The target is the ribonuclease VapC from Brevundimonas.

Target sequence: MKWLLDTNAFSEPGRARPDAGFADWFERTDEADMVLSVVTIGEMDRGLALMAEGARKIRLEAINRGALQAFDGHILPIDLRTARLWGDLSARLKADGLNFGVPDEMIAATALQHGLTVVSRDRRPFDASGCRVLSPWSE

Starting nanobody, numbered sequentially along the chain: QVQLQESGGGLVQAGGSLRLSCAASGSISRFAARGWYRQAPGKQREFVAISAGGYEKYAGSVKGRFTISRDNAKNTVYLQMNSLEPEDTAVYYCNVMSLIYEYWGQGTQVTVSA

The two are predicted to dock like this:
């Protein structure tokens, strides 16, 4: 397990032209090394719940449900250790005048807990949190 | 890099059955969703069925009559269509949607005569 994918990776489906950098990275990277946070699952479910009914929602719901099953054993929980790491991280960010919100900070804490590299289009919350970050998006 | 080929369409009388197949050339991510859509003349393309992992969903108009399934060894998704009605007449399209691409087949004609 090497790569903690942020929720932004799941914004690519259904795009007319997916980002070439992300697509290249995704195709050359072993899917067995990819993991998700339970926070990402919750954000995806929230996004779907807010969408209007229609063909796009049906396809994205299927992608999200398929990801849940394909990532079986690769979805990391928020446990007591994660929560303690987040507490320290949140305080350090606040001392620096930063606040990225609980979802991004919990994903950062998960990456720190497990020694993972965060794959994200928006690297700023994760760089500030002291994570290793890969941002393969070209634009 | 993935191409989709539908087959199994044709002419059938009302009440009959057909099984559509969609074979994929090339590797499909385990995260991908596979589905069937249809378009009748003068209408917009509409959702029929979709599968991802063990998840399945059907349009209300086909629920209980159509079944989506797949054979991973053959890289093929199927649509079993039972109790066909003239309103099911359409070009049926296979769709694969991955995290990075969406692929469509060329379509196969299904015609249900009264």
């Amino acid at each position: 397990m090497k790569w903690l994918l942020d929720t932004n990776a799941f914004s690519e489906p259904g795009r007319a032209r997916p980002d070439a950098g992300f697509a290249d990275w995704f195709e050359r990277t072993d899917e067995a090394d990819m993991v998700l946070s339970v926070v990402t699952i919750g954000e995806m479910d929230r996004g779907l719940a807010l969408m209007a009914e229609g063909a796009r929602k049906i396809r994205l719901e299927a992608i999200n449900r398929g990801a849940l099953q394909a990532f079986d054993g690769h979805i990391l929980p928020i446990d007591l250790r994660t929560a303690r790491l987040w507490g320290d991280l949140s305080a350090r960010l606040k001392a620096d005048g930063l606040n990225f919100g609980v979802p991004d900070e919990m994903i950062a804490a998960t990456a720190l807990q497990h020694g993972l590299t965060v794959v994200s289009r928006d690297r700023r919350p994760f760089d500030a949190s002291g994570c290793r970050v890969l941002s393969p998006w070209s634009e | 890099q993935v191409q989709l080929q539908e087959s199994g369409g044709g002419l059938v009388q009302a009440g009959g059955s057909l099984r559509l197949s969609c074979a994929a050339s090339g590797s499909i991510s385990r995260f991908a969703a596979r589905g069937w859509y249809r378009q009748a003349p003068g209408k917009q393309r509409e959702f029929v069925a979709i599968s991802a992992g063990g998840y399945e969903k059907y349009a209300g108009s086909v629920k209980g009559r159509f079944t989506i399934s797949r054979d991973n060894a053959k890289n093929t998704v199927y649509l079993q269509m039972n109790s066909l009605e003239p309103e099911d007449t359409a070009v049926y399209y296979c769709n694969v949607m991955s995290l990075i691409y969406e692929y469509w087949g060329q379509g196969t004609q299904v015609t249900v005569s009264a």

All structures and binding effects described here were predicted by computation, and none was measured in a laboratory.

The first variant, F31S in CDR1, left predicted binding about the same. The phenylalanine had rested against target F26, E31, A70 and F71, whereas serine only grazed I63, G66, A67 and A70. Binder R30 and K57 lost polar contacts, while binder Y55 gained a hydrogen bond to target E61. The large ring seemed dispensable, but the starting sequence remained the working design.

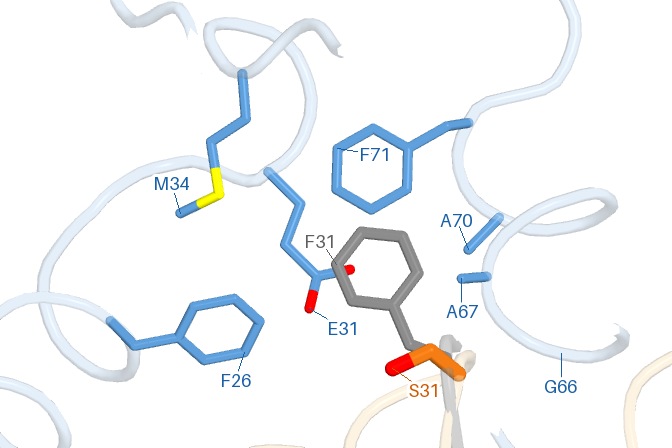
F31S near target F26, E31, A70 and F71, with the old side chain gray, the new one orange and target residues blue. Throughout, dashed lines are the polar contacts of just the one model drawn; the description keeps to bonds found in a majority of the models.

Y55G in CDR2 was predicted to impair binding severely. The tyrosine had lain against A62 and R65 on a target helix, and without it the nanobody could not be placed reliably. Glycine removes the side chain and loosens the backbone, either of which could have mattered.

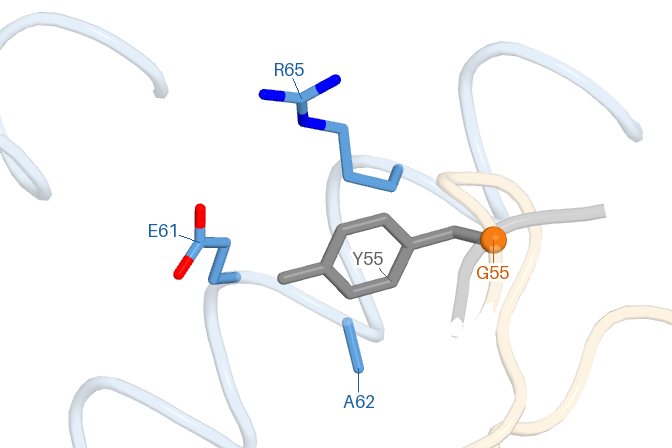
Y55G laid onto the earlier design's pose, beside target E61, A62 and R65.

With Y101F in CDR3, the ranking hardly moved. Phenylalanine preserved the contact with target P18 but lacked the hydroxyl for a hydrogen bond to E27. Elsewhere, binder Y37 gained a hydrogen bond to target R59. The bond to E27 appeared expendable, and the edit was not kept.

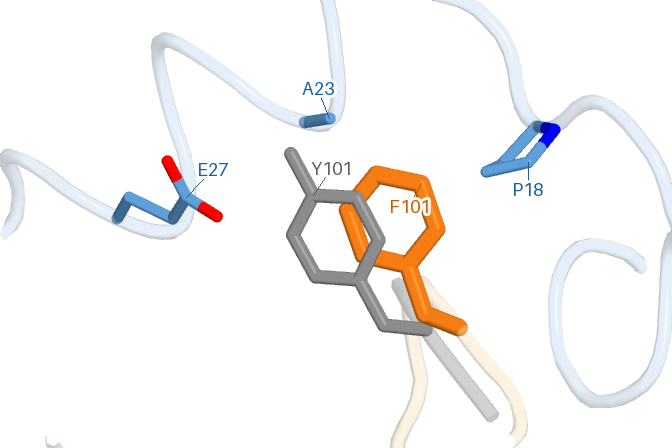
Y101F with target P18, A23 and E27.

N95S, at the base of CDR3, had no clear predicted effect. Asparagine had only brushed target R59, and serine made no consistent contact, so there was probably little to lose. N95 stayed.

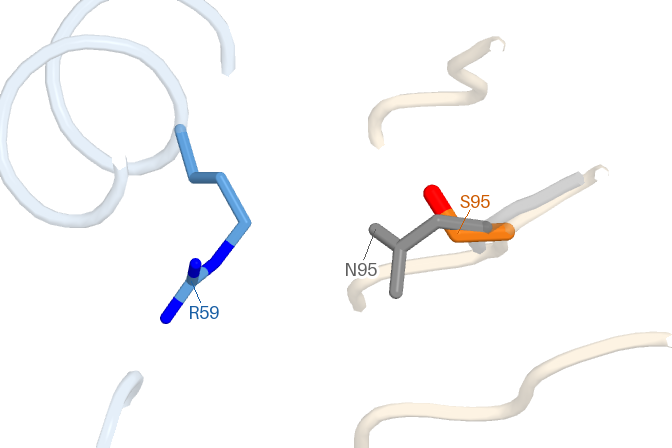
N95S beside target R59.

Predicted binding was weaker with R30Y in CDR1. Arginine had hydrogen-bonded to the backbone of target E31 and leaned against E31 and A70. Tyrosine just reached Q69, and neighbouring binder F31 also lost contact with target E31. A flexible, positive side chain may have suited this acidic spot better than a rigid ring, and R30 was retained.

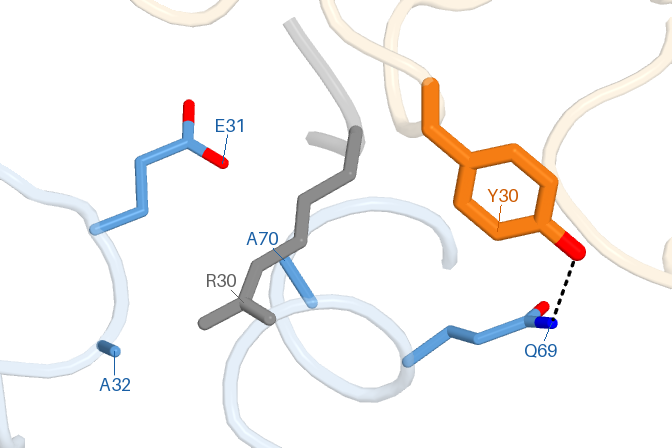
R30Y with target E31, A32, Q69 and A70.

Y55H ranked far lower than the working design. The tyrosine's contacts with target A62 and R65 gave way to an uncertain binding arrangement. Histidine is aromatic but smaller and more polar, which suggested that a ring alone was not enough.

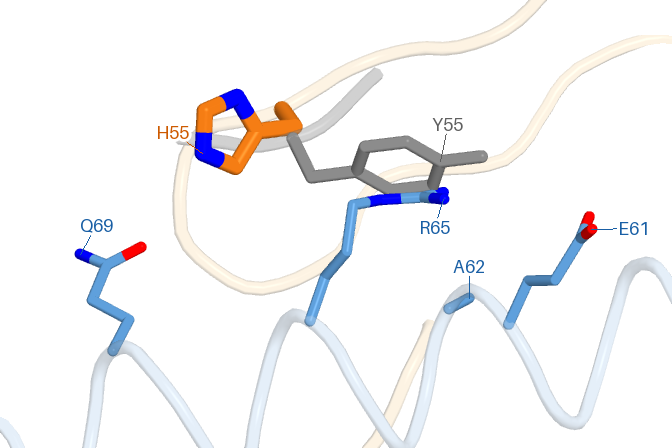
Y55H near target E61, A62, R65 and Q69.

Y101K was expected to leave affinity essentially unchanged. Lysine kept neither the contact with target P18 nor the hydrogen bond to E27, and despite its charge it formed no lasting salt bridge. Together with Y101F, this implied that the position contributed little. The tyrosine stayed.

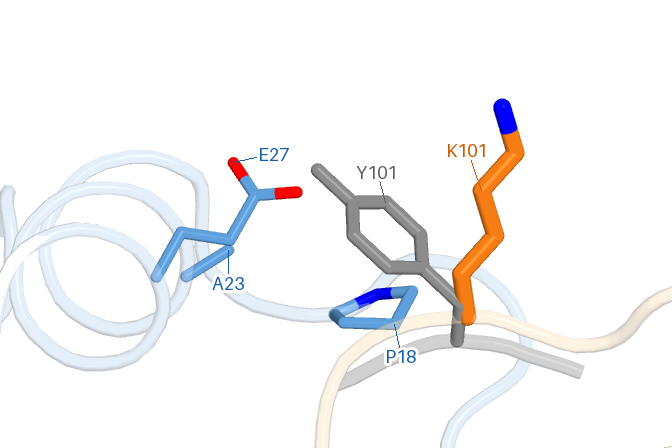
Y101K with target P18, A23 and E27.

For Y55D, the predicted effect was strongly negative. Aspartate might in principle pair with target R65, but no dependable pose emerged. It offers little surface to cover A62, and its charge could also have been unwelcome near target E61.

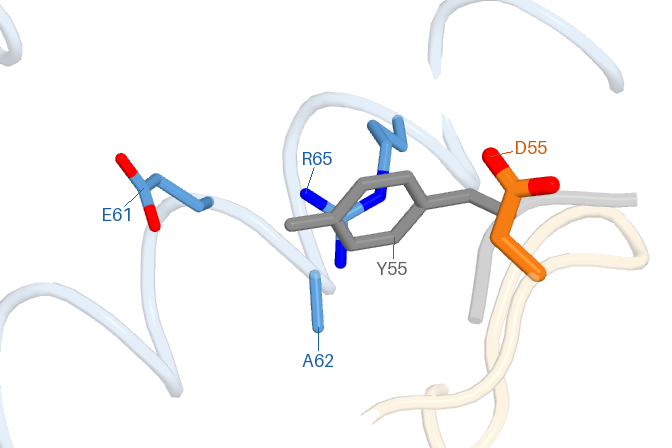
Y55D beside target E61, A62 and R65.

Y55S was expected to reduce affinity sharply, and it too left the pose unresolved. Serine retains a hydroxyl but has neither the reach nor the flat face of tyrosine. The likeliest reading of all these substitutions was that target A62 and R65 needed a large ring lying across them. Y55 remained in place.

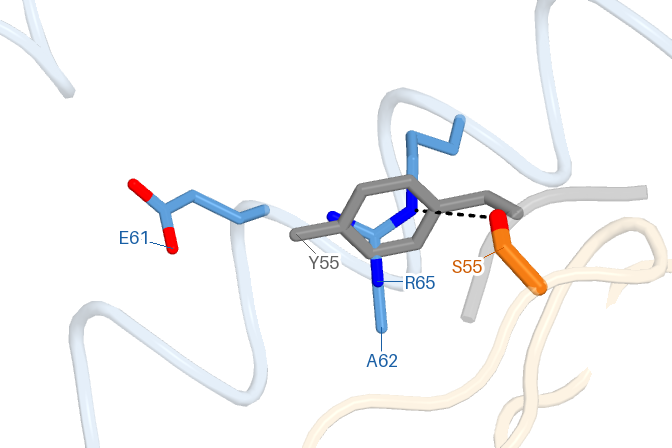
Y55S beside target E61, A62 and R65.

M97L in CDR3 was predicted to improve binding, and it became the working design. Methionine had contacted target P13, G14, R59 and I63, and leucine held all of these except G14. Binder I100 also traded its contact with target E27 for one with P18. Leucine is branched and less flexible, so it may have fitted more neatly among the proline, the isoleucine and the nonpolar stem of the arginine.

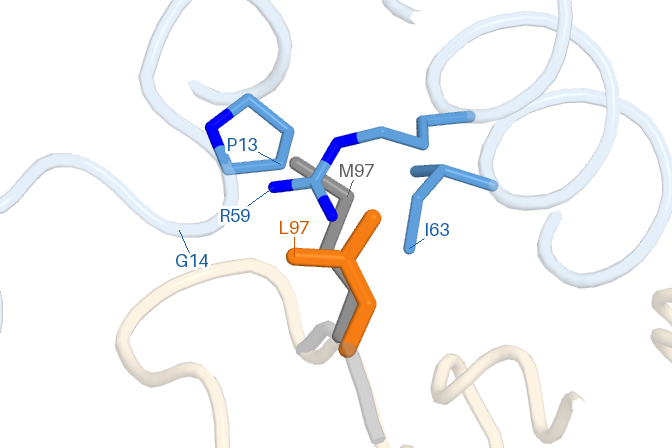
M97L among target P13, G14, R59 and I63.

Adding I100V in CDR3 made no appreciable difference to predicted binding. The shorter valine still sat against target F22, A23 and F26 but no longer reached P18. New contacts from binder A33, I50 and Y101, to target I63, R59 and A23 respectively, may have offset that loss. Either branched hydrophobic residue seemed to suit this patch, and the working design kept isoleucine.

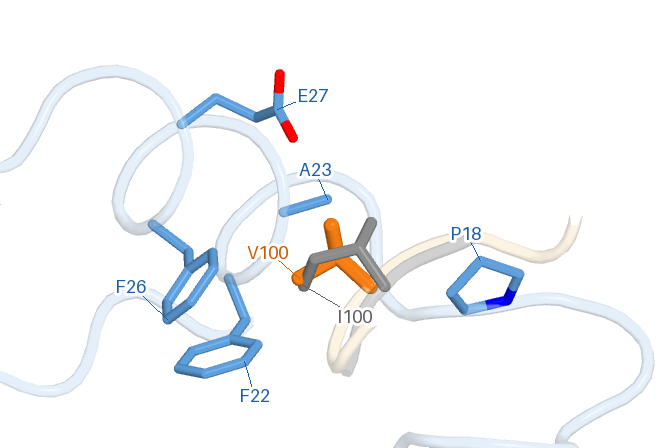
I100V with target P18, F22, A23, F26 and E27.

S98T, also in CDR3, ranked higher and was carried forward alongside M97L. Serine and threonine both made only glancing contact with target P13, G14 and I63, so the contacts did not explain the gain. One possibility is that the branched threonine restricted the loop to a favorable shape.

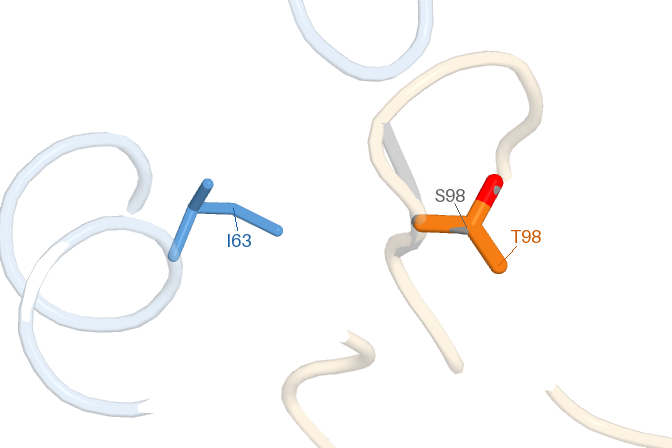
S98T beside target I63.

The predicted effect of L99M in CDR3 was negative, so leucine stayed. Both side chains nestled against target F10 and F26. Further away, binder K57 gained a salt bridge to target E61, while binder R30 lost its hydrogen bond to the backbone of target E31 and binder F31 lost contact with target M34. Those losses, or a poorer fit of flexible methionine against the aromatic rings, could have been responsible.

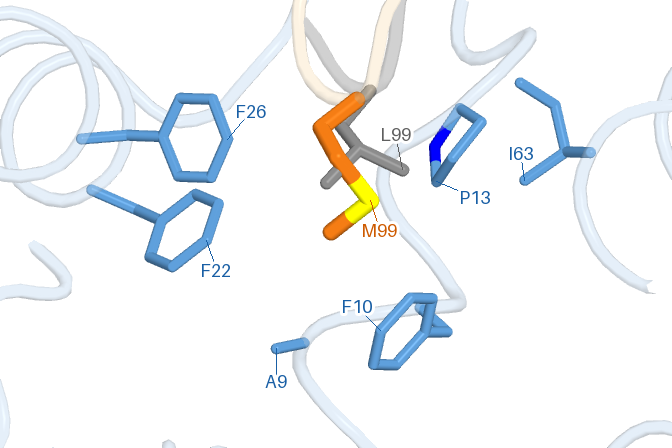
L99M among target A9, F10, P13, F22, F26 and I63.

G54D in CDR2 ranked about level with the working design. The backbone hydrogen bond to target Q69 survived, as it needed no particular side chain, and aspartate added some contact with the same glutamine. That brought no evident benefit, and glycine was retained.

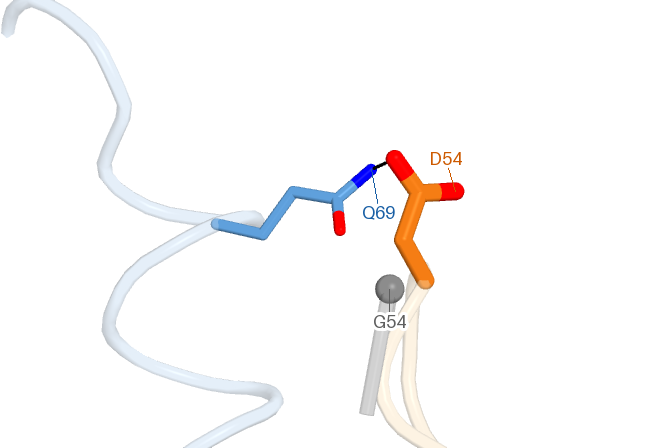
G54D next to target Q69.

Predicted binding was stronger with F31V in CDR1, which joined the working design. Phenylalanine had by then spanned target F26, E31, M34, A70 and F71, whereas valine settled against A67 and F71. The backbone of binder G53 gained a hydrogen bond to target Q69, although binder R30 lost its earlier contacts with target E31 and A70. Since serine here had been neutral on the starting design, shrinking the residue was probably not the whole story. Valine may have let the loops settle while still supplying a hydrophobic contact.

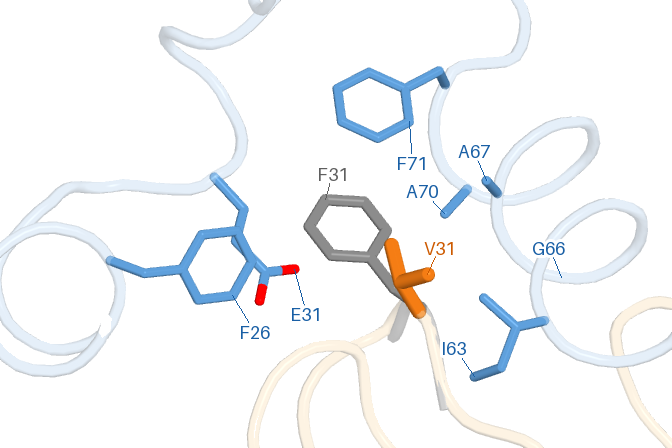
F31V among target F26, E31, I63, G66, A67, A70 and F71.

L97D in CDR3 was predicted to impair binding greatly and was not adopted. Aspartate formed salt bridges with target R15 and R59 and still touched I63, but it gave up leucine's contact with P13. Binder R30, A33 and G53 also lost their links to target E31, A62 and Q69, respectively. The salt bridges apparently could not repay the cost of putting a charge where nonpolar methionine and leucine had fitted.

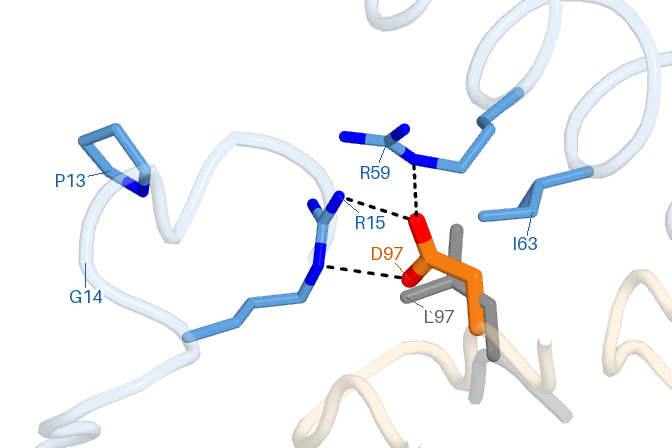
L97D among target P13, G14, R15, R59 and I63.

The best design overall was F31V+M97L+S98T. It ranked far higher than the starting nanobody, and its interface was predicted with confidence.

Final sequence: QVQLQESGGGLVQAGGSLRLSCAASGSISRVAARGWYRQAPGKQREFVAISAGGYEKYAGSVKGRFTISRDNAKNTVYLQMNSLEPEDTAVYYCNVLTLIYEYWGQGTQVTVSA

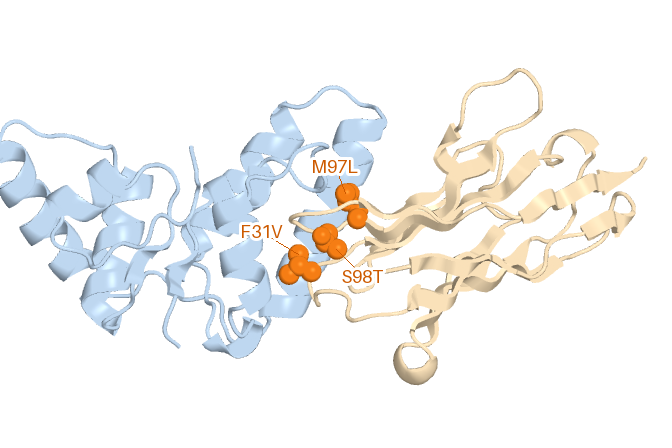
The whole final complex, with the target pale blue, the binder pale orange and side chains that differ from the start as orange spheres.

For this target, the predictions favored a hydrophobic CDR3 with branched side chains. That meant leucine at 97 against target P13, R59 and I63, leucine at 99 against F10 and F26, and isoleucine or valine at 100 against F22, A23 and F26. Threonine was preferred to serine at 98, where the final model showed a hydrogen bond between its backbone and that of target G14. In CDR2, the predictions called for tyrosine at 55 across target A62 and R65, and in CDR1 for arginine at 30 near target E31 and valine at 31 against A67 and F71. Binder positions 54, 95 and 101 tolerated the substitutions tried.

The predictions most strongly disfavored smaller or more polar replacements for binder Y55, and aspartate at 97 even with its salt bridges. Tyrosine at 30 and methionine at 99 were also best avoided. Overall, they favored well-fitted nonpolar side chains at the center of the interface over added charge.